Side-chain substitutions in a nanobody against a bacterial four-helix bundle protein

The target is a bacterial four-helix bundle protein: MVTRFEDLVCWQEATSLAVEIYAVSRNGNFRQDFGFRDQLRRSAVSIASNIAEGKERETVPEFIRYLYIAKGSAGELKTQIIIAQQIGYVEQDCAKNLRQRVEKVSAMLGALIKTLKRK

The starting nanobody, numbered sequentially along its chain: QVQLQESGGGLVQAGGSLRLSCAASGNIFSDDIMGWYRQAPGKERELVAGIYGGGVTYYADSVKGRFTISRDNAKNTVYLQMNSLKPEDTAVYYCAVTQDGMLTRSGANAYWGQGTQVTVSS

This is the structural model for those sequences.
Amino acid sequence: MVTRFEDLVCWQEATSLAVEIYAVSRNGNFRQDFGFRDQLRRSAVSIASNIAEGKERETVPEFIRYLYIAKGSAGELKTQIIIAQQIGYVEQDCAKNLRQRVEKVSAMLGALIKTLKRK
Amino acid sequence: QVQLQESGGGLVQAGGSLRLSCAASGNIFSDDIMGWYRQAPGKERELVAGIYGGGVTYYADSVKGRFTISRDNAKNTVYLQMNSLKPEDTAVYYCAVTQDGMLTRSGANAYWGQGTQVTVSS
């Protein structure tokens, strides 16, 4: 009866996005730029991690708080993807796909927050 | 205290199209999260598509590019446009609305419709 965070679509999408970020950042110019690569990966993992942490809290207000933190991490990741494209680390089509995925996850989080606040 | 009524199922040839409708009544709001699930014989029910308040959508990988979920808030109706149908799409399709505001792959804590059969012949 109790929903687990692993069942949440937004968590699954955030996790899948983080896996893709690791794949994209494994090779190429990212290999020599450890600092930027680590930042990118940390931001991506943080989206899913904050969804999970918020869901493990007992109250809806705490869940909402962590969903906002996850949205913040999505904004950070989106910024890093834009920078990665502009400095030539990520091809234009790949960056567009990643940006669209981040935007979708962030929009899911925003819509979930709105629904939870009505309750 | 939500009632959901699916319609639009039927028999169709592979490559064909169907449009499912789900009329919702009762205590339902425009920001409720709704979804379409399907269950083939002997398989677990799976999430096919979801729609959040404001129109954000989700699709399972198996249907991306072929199915479109949409919502008419004035009619409290959710649609699933299914194009390029394959025999693997054969299932009972269920409309659902979340009770706790959370879309899940399993559909836990959802109100469910009675389902509509979709059969895709080769």
């Amino acid at each position: 009866m109790v929903t687990r965070f692993e069942d949440l679509v937004c968590w699954q999408e955030a996790t899948s996005l983080a896996v893709e970020i690791y794949a994209v950042s494994r090779n190429g110019n990212f290999r020599q730029d450890f600092g930027f690569r680590d930042q990118l990966r940390r931001s991506a993992v943080s989206i899913a991690s904050n969804i999970a942490e918020g869901k493990e809290r007992e109250t809806v207000p705490e869940f909402i708080r962590y969903l906002y933190i996850a949205k913040g991490s999505a904004g950070e990741l989106k910024t890093q993807i834009i920078i990665a494209q502009q400095i030539g680390y990520v091809e234009q089509d790949c960056a567009k796909n990643l940006r669209q995925r981040v935007e979708k996850v962030s929009a899911m989080l925003g819509a979930l927050i709105k629904t939870l606040k009505r309750k | 205290q939500v009632q959901l009524q699916e319609s639009g199922g039927g028999l169709v040839q592979a490559g064909g199209s169907l449009r499912l409708s789900c009329a919702a009544s009762g205590n339902i709001f425009s920001d409720d999260i709704m979804g379409w699930y399907r269950q083939a014989p002997g398989k677990e029910r799976e999430l096919v598509a979801g729609i959040y308040g404001g129109g954000v959508t989700y699709y399972a990988d198996s249907v991306k590019g072929r199915f479109t979920i949409s919502r008419d808030n004035a009619k409290n109706t959710v649609y699933l446009q299914m194009n390029s149908l394959k025999p693997e799409d054969t299932a009972v399709y269920y409309c659902a609305v979340t009770q706790d505001g959370m879309l899940t792959r399993s559909g836990a804590n959802a109100y469910w419709g009675q389902g509509t059969q979709v059969t895709v012949s080769s």

All structures and binding outcomes here are computed, and none has been tested by experiment.

For Tyr58Met + Asp100Glu, the computed result is weaker binding than the starting design, which remains the current lead. In the binder's CDR2, Tyr58 lies against target Val9, Glu13 and Met108, whereas methionine keeps only Val9. In CDR3, Asp100 hydrogen-bonds to target Thr3, which the longer glutamate merely grazes. Either loss could be responsible.

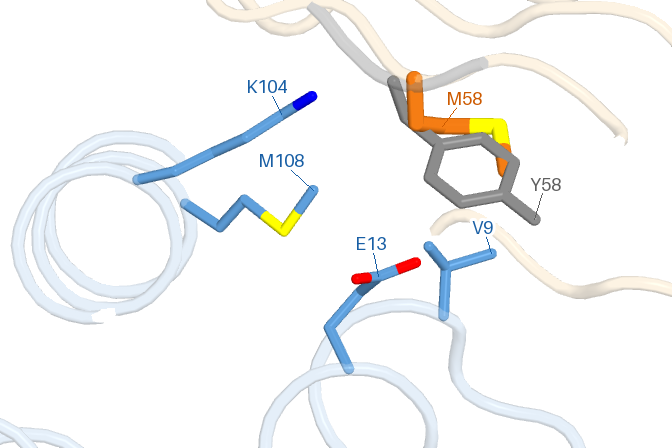
Tyr58Met beside target Val9, Glu13, Lys104 and Met108, with the old side chain gray, the new one orange and target residues blue. Throughout, dashed lines are the polar contacts of just the one model drawn; a bond that most other predictions lack is treated as absent in the text.

For this binder, Leu103Ile is predicted to hinder binding severely. Both isomers, in CDR3, pack against target Val9 and form a backbone-to-backbone hydrogen bond with it, so the contacts do not explain the drop. Isoleucine branches closer to the main chain, which may suit this loop poorly.

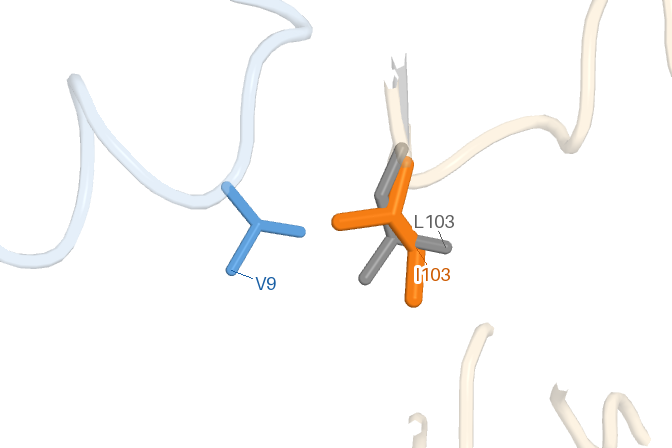
Leu103Ile with target Val9.

The binding outlook for Gly101Ile is likely strongly negative. Gly101 in CDR3 sits at the fringe of target Leu112, Thr115 and Lys119, and with isoleucine there is no reliable model of the complex. The loop may need glycine's small size or its unusual backbone freedom.

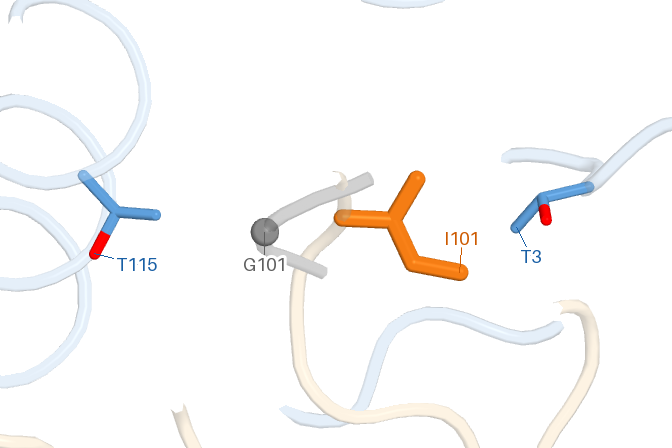
Gly101Ile near target Thr3 and Thr115.

Leu103Gly + Asn109Arg is computed to bind much more weakly. Leu103 holds target Val9, while Asn109, also in CDR3, hydrogen-bonds to target Thr3 and the Met1 backbone. Neither replacement keeps a stable contact. The binder shifts, and its CDR1 loses packing against target Arg118 and a hydrogen bond to Thr115. The damage cannot be assigned to one substitution.

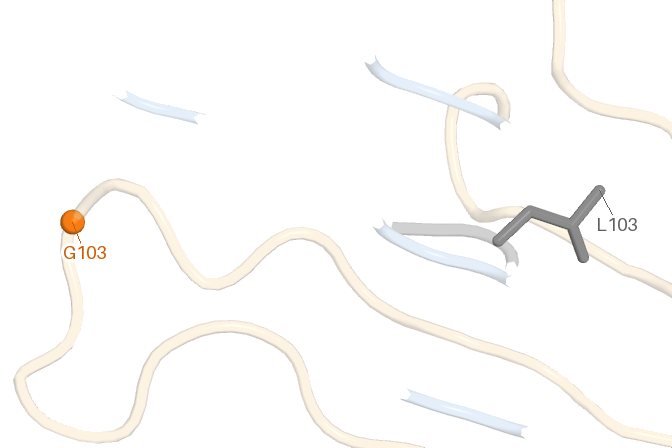
Leu103Gly, with the old binder laid onto the new pose and no target residue close enough to draw.

Phe29Leu is predicted to be roughly binding-neutral, and the current lead stays. The CDR1 phenylalanine rests against target Arg118, which the smaller leucine hardly reaches. That packing apparently contributes little.

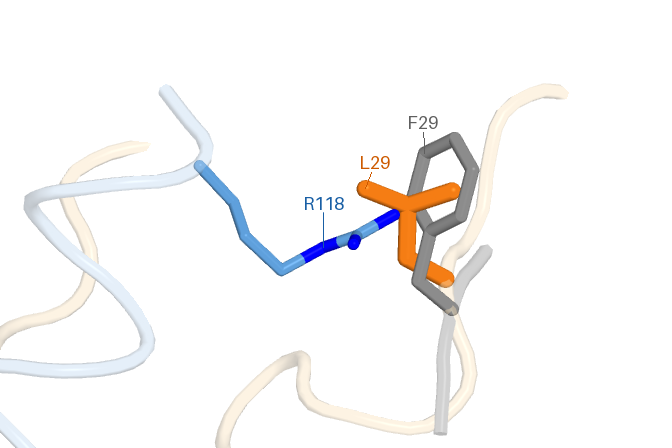
Phe29Leu with target Arg118.

The outlook for Asp32Glu + Arg105Lys is likely neutral, and this mutant is not kept either. Glutamate preserves the CDR1 salt bridge to target Arg118. In CDR3, lysine still packs on target Gln12 and adds a hydrogen bond to it, but lacks the arginine's backbone bond with target Asp7. Nearby, binder Asp31 trades its bond to target Thr115 for a salt bridge with Lys114. Gains and losses may cancel.

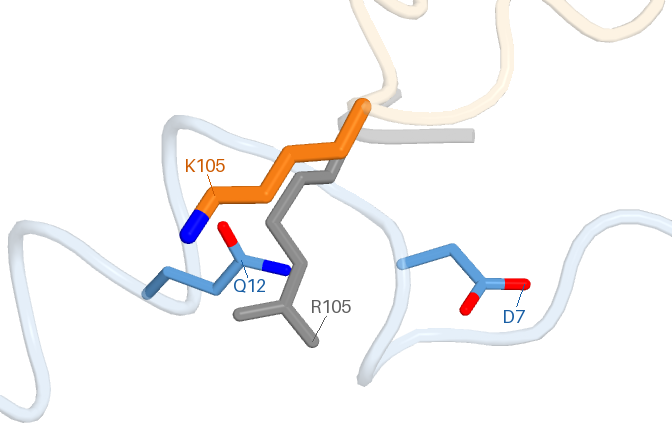
Arg105Lys with target Asp7 and Gln12.

Computation gives Arg105Leu tighter binding, and it becomes the current lead. Leucine retains the backbone bond with target Asp7 and the packing on Gln12, and adds packing and further backbone hydrogen bonding to Asp7. Neighboring binder Ser106 now bonds to Asp7 too, although Tyr58 loses touch with target Met108. A positive charge is evidently unnecessary here, and the compact hydrophobic side chain may let the loop settle closer.

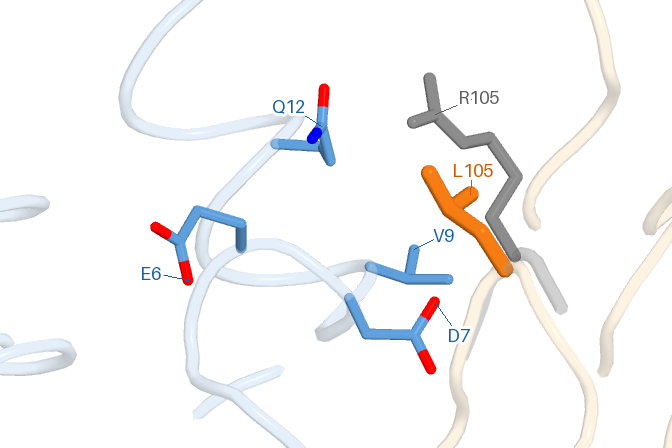
Arg105Leu among target Glu6, Asp7, Val9 and Gln12.

Ala108Asn is predicted to help binding and is carried forward on top of Arg105Leu. The CDR3 alanine only brushes target Thr3 and Asp7, while the larger asparagine packs against target Met1. This new contact plausibly outweighs the loss of the hydrogen bond between binder Asn109 and target Thr3.

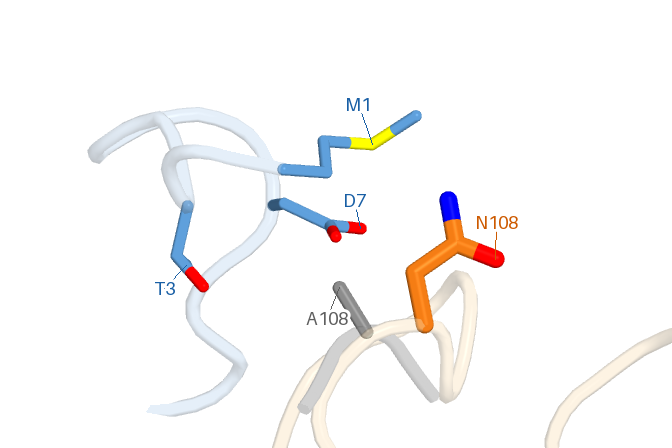
Ala108Asn near target Met1, Thr3 and Asp7.

For Ser106Arg, the binding outlook is likely negative. Serine bonds to target Asp7 through both its backbone and its hydroxyl. Arginine could in principle pair with that acid, yet it finds no lasting contact. Binder Leu105 also loses some bonding to Asp7, and Asn108 leaves target Met1. A short hydrogen-bond donor seems to fit better than a long charged one.

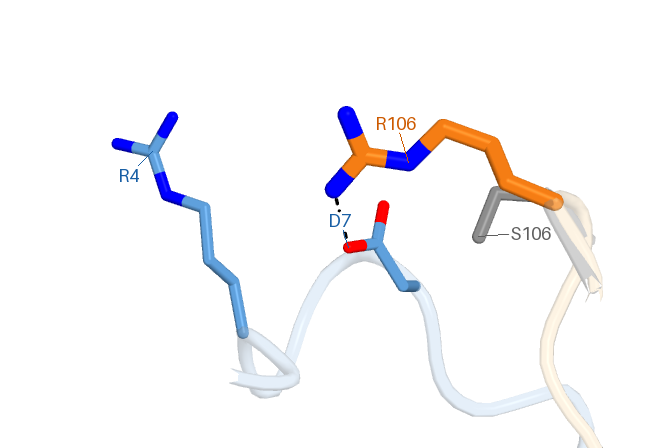
Ser106Arg near target Arg4 and Asp7.

Leu105Pro is computed to bind far more weakly. Proline packs against target Val9 and Gln12, but the hydrogen bonds from binder positions 105 and 106 to target Asp7 disappear. Proline has no backbone NH to donate and restricts the main chain. Since the earlier lysine mutant tolerates losing its Asp7 bond, distortion of the loop is probably part of the cost.

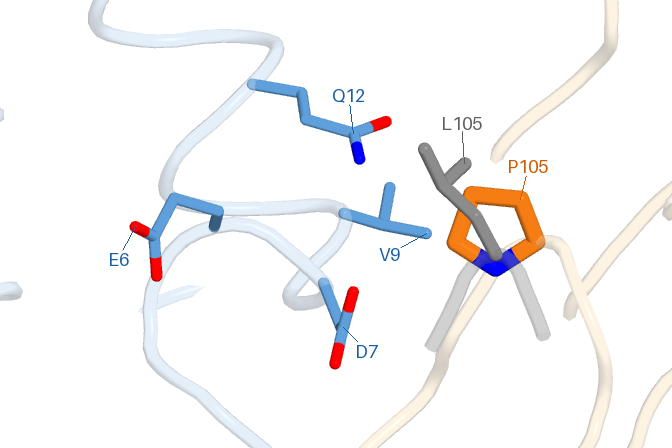
Leu105Pro among target Glu6, Asp7, Val9 and Gln12.

For this binder, Tyr58Gly + Ser106Thr is expected to hinder binding greatly. Glycine removes the ring that covers target Val9 and Glu13, leaving only a faint touch on Met108. Threonine has a hydroxyl, as serine does, but fails to keep the bonds to target Asp7, perhaps because of its extra methyl group. Separate patches suffer at once, so their shares are unknown.

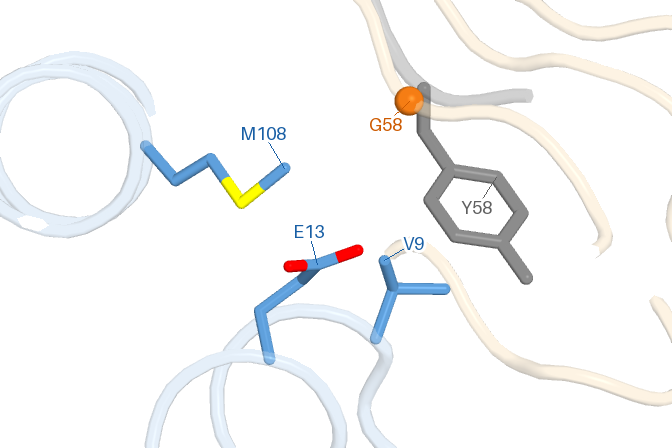
Tyr58Gly with target Val9, Glu13 and Met108.

The outlook for Gly54Asn + Gln99Asn is likely positive, and both substitutions join the current lead. Gly54 in CDR2 has no stable partner, whereas asparagine donates a hydrogen bond to the backbone of target Ala107. In CDR3, residue 99 bonds to target Lys119 through its own backbone both before and after shortening. The new CDR2 bond is the more obvious explanation, but neither substitution is tested alone.

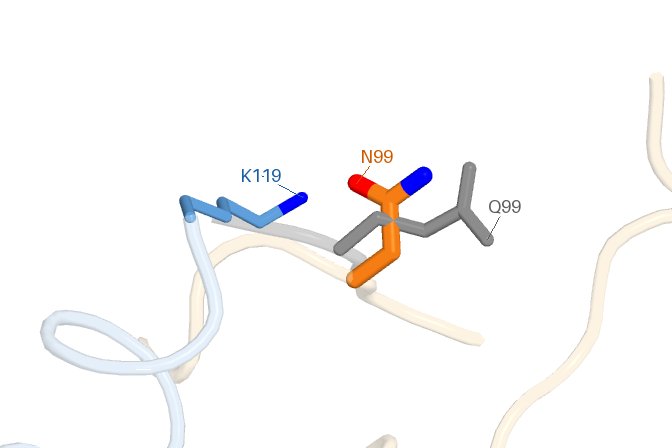
Gln99Asn with target Lys119.

The calculation for Met102Asn points to weaker binding. This CDR3 methionine nestles among target Thr3, Leu8, Lys55 and Phe63, and asparagine reaches only Leu8. A long, flexible, nonpolar side chain presumably fills this largely hydrophobic site better than a short amide. New contacts from binder Asp31 to target Lys114 and Thr115 do not compensate.

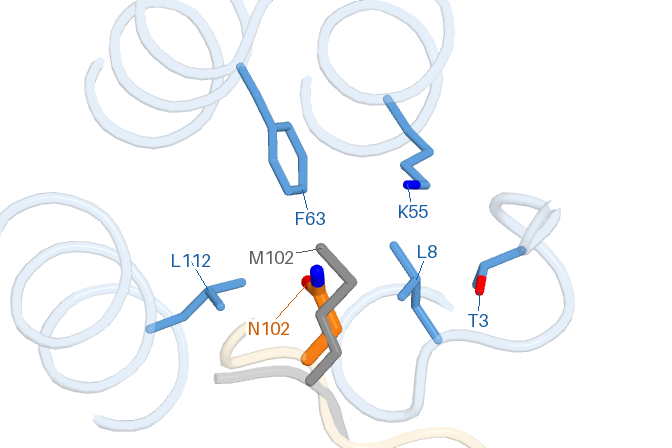
Met102Asn among target Thr3, Leu8, Lys55, Phe63 and Leu112.

Tyr58Phe is predicted to leave binding about the same, so the current lead keeps tyrosine. Both rings pack against target Val9 and Glu13. The hydroxyl therefore looks dispensable, and together with the methionine and glycine mutants this suggests that the ring is the useful part.

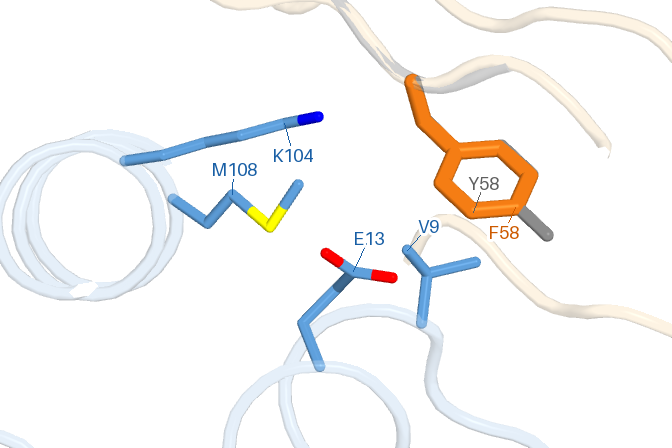
Tyr58Phe beside target Val9, Glu13, Lys104 and Met108.

Val56Arg has a likely negative binding outlook. The CDR2 valine fits against target Lys104, Ala107 and Met108 on a helix surface, while arginine keeps only Ala107. Adjacent binder Thr57 also loses its backbone hydrogen bond to Lys104. Arginine may be too long for this spot, and its charge may be unwelcome beside a lysine.

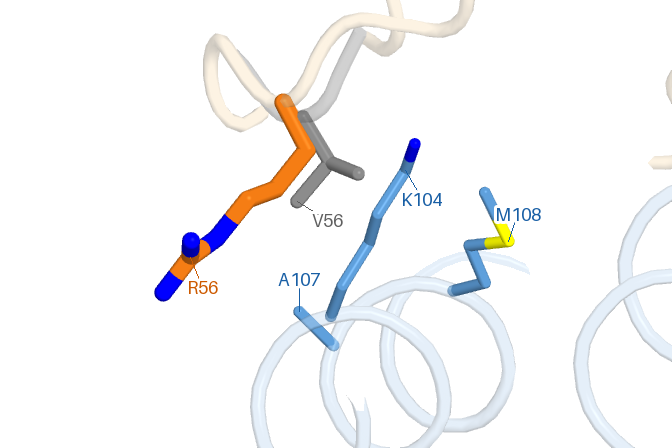
Val56Arg with target Lys104, Ala107 and Met108.

Asp100Glu + Thr104Lys is computed to bind much more weakly. In the current lead, Asp100 only skims the target and Thr104 packs on target Asp7. Both new side chains hydrogen-bond to target Thr3, but the lysine gives up Asp7, and binder Met102 exchanges Thr3 for target Leu112. The added bonds may come at the price of a less well seated loop, though the contacts do not clearly account for so large a drop.

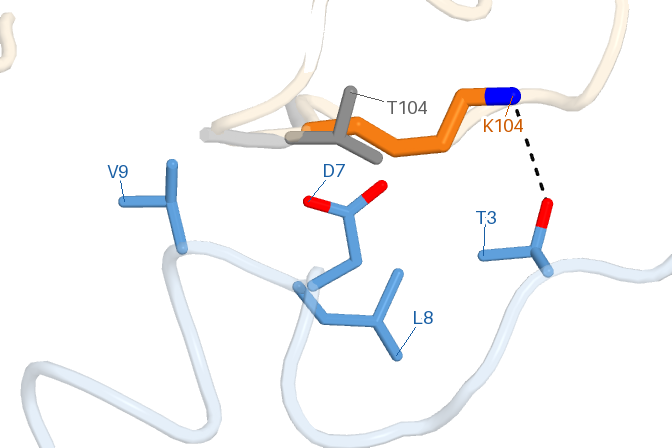
Thr104Lys near target Thr3, Asp7, Leu8 and Val9.

The best design overall carries Gly54Asn + Gln99Asn + Arg105Leu + Ala108Asn. It has a confidently modelled interface and is predicted to bind far better than the starting nanobody.

Its sequence is: QVQLQESGGGLVQAGGSLRLSCAASGNIFSDDIMGWYRQAPGKERELVAGIYGNGVTYYADSVKGRFTISRDNAKNTVYLQMNSLKPEDTAVYYCAVTNDGMLTLSGNNAYWGQGTQVTVSS

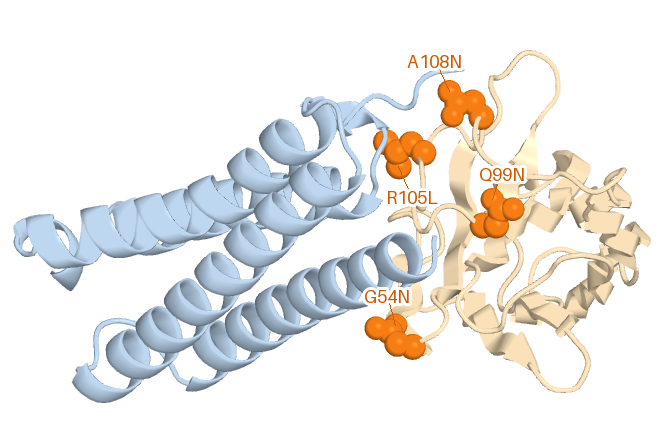
The final complex, with the target pale blue, the binder pale orange and the side chains that differ from the start as orange spheres.

The predictions favor a CDR3 that lies closely along the target's N-terminal stretch, with its backbone bonded to target Asp7 and Val9. On the binder, they favor glycine at 101, a long hydrophobic side chain such as methionine at 102, leucine at 103 and 105, serine at 106 to bond with target Asp7, and asparagine at 108 to reach target Met1.

In CDR2, they favor a compact hydrophobic residue at 56 against target Lys104, Ala107 and Met108, an aromatic ring at 58 over target Val9 and Glu13, and probably asparagine at 54. In CDR1, acidic residues at 31 and 32 pair with target Arg118, though their removal is untested, while position 29 tolerates leucine.

The predictions argue against isoleucine at binder positions 101 and 103, a short polar residue at 102, proline at 105, and arginine at 56 or 106. On this target, a close fit appears to count for more than an added positive charge, even next to an acidic residue.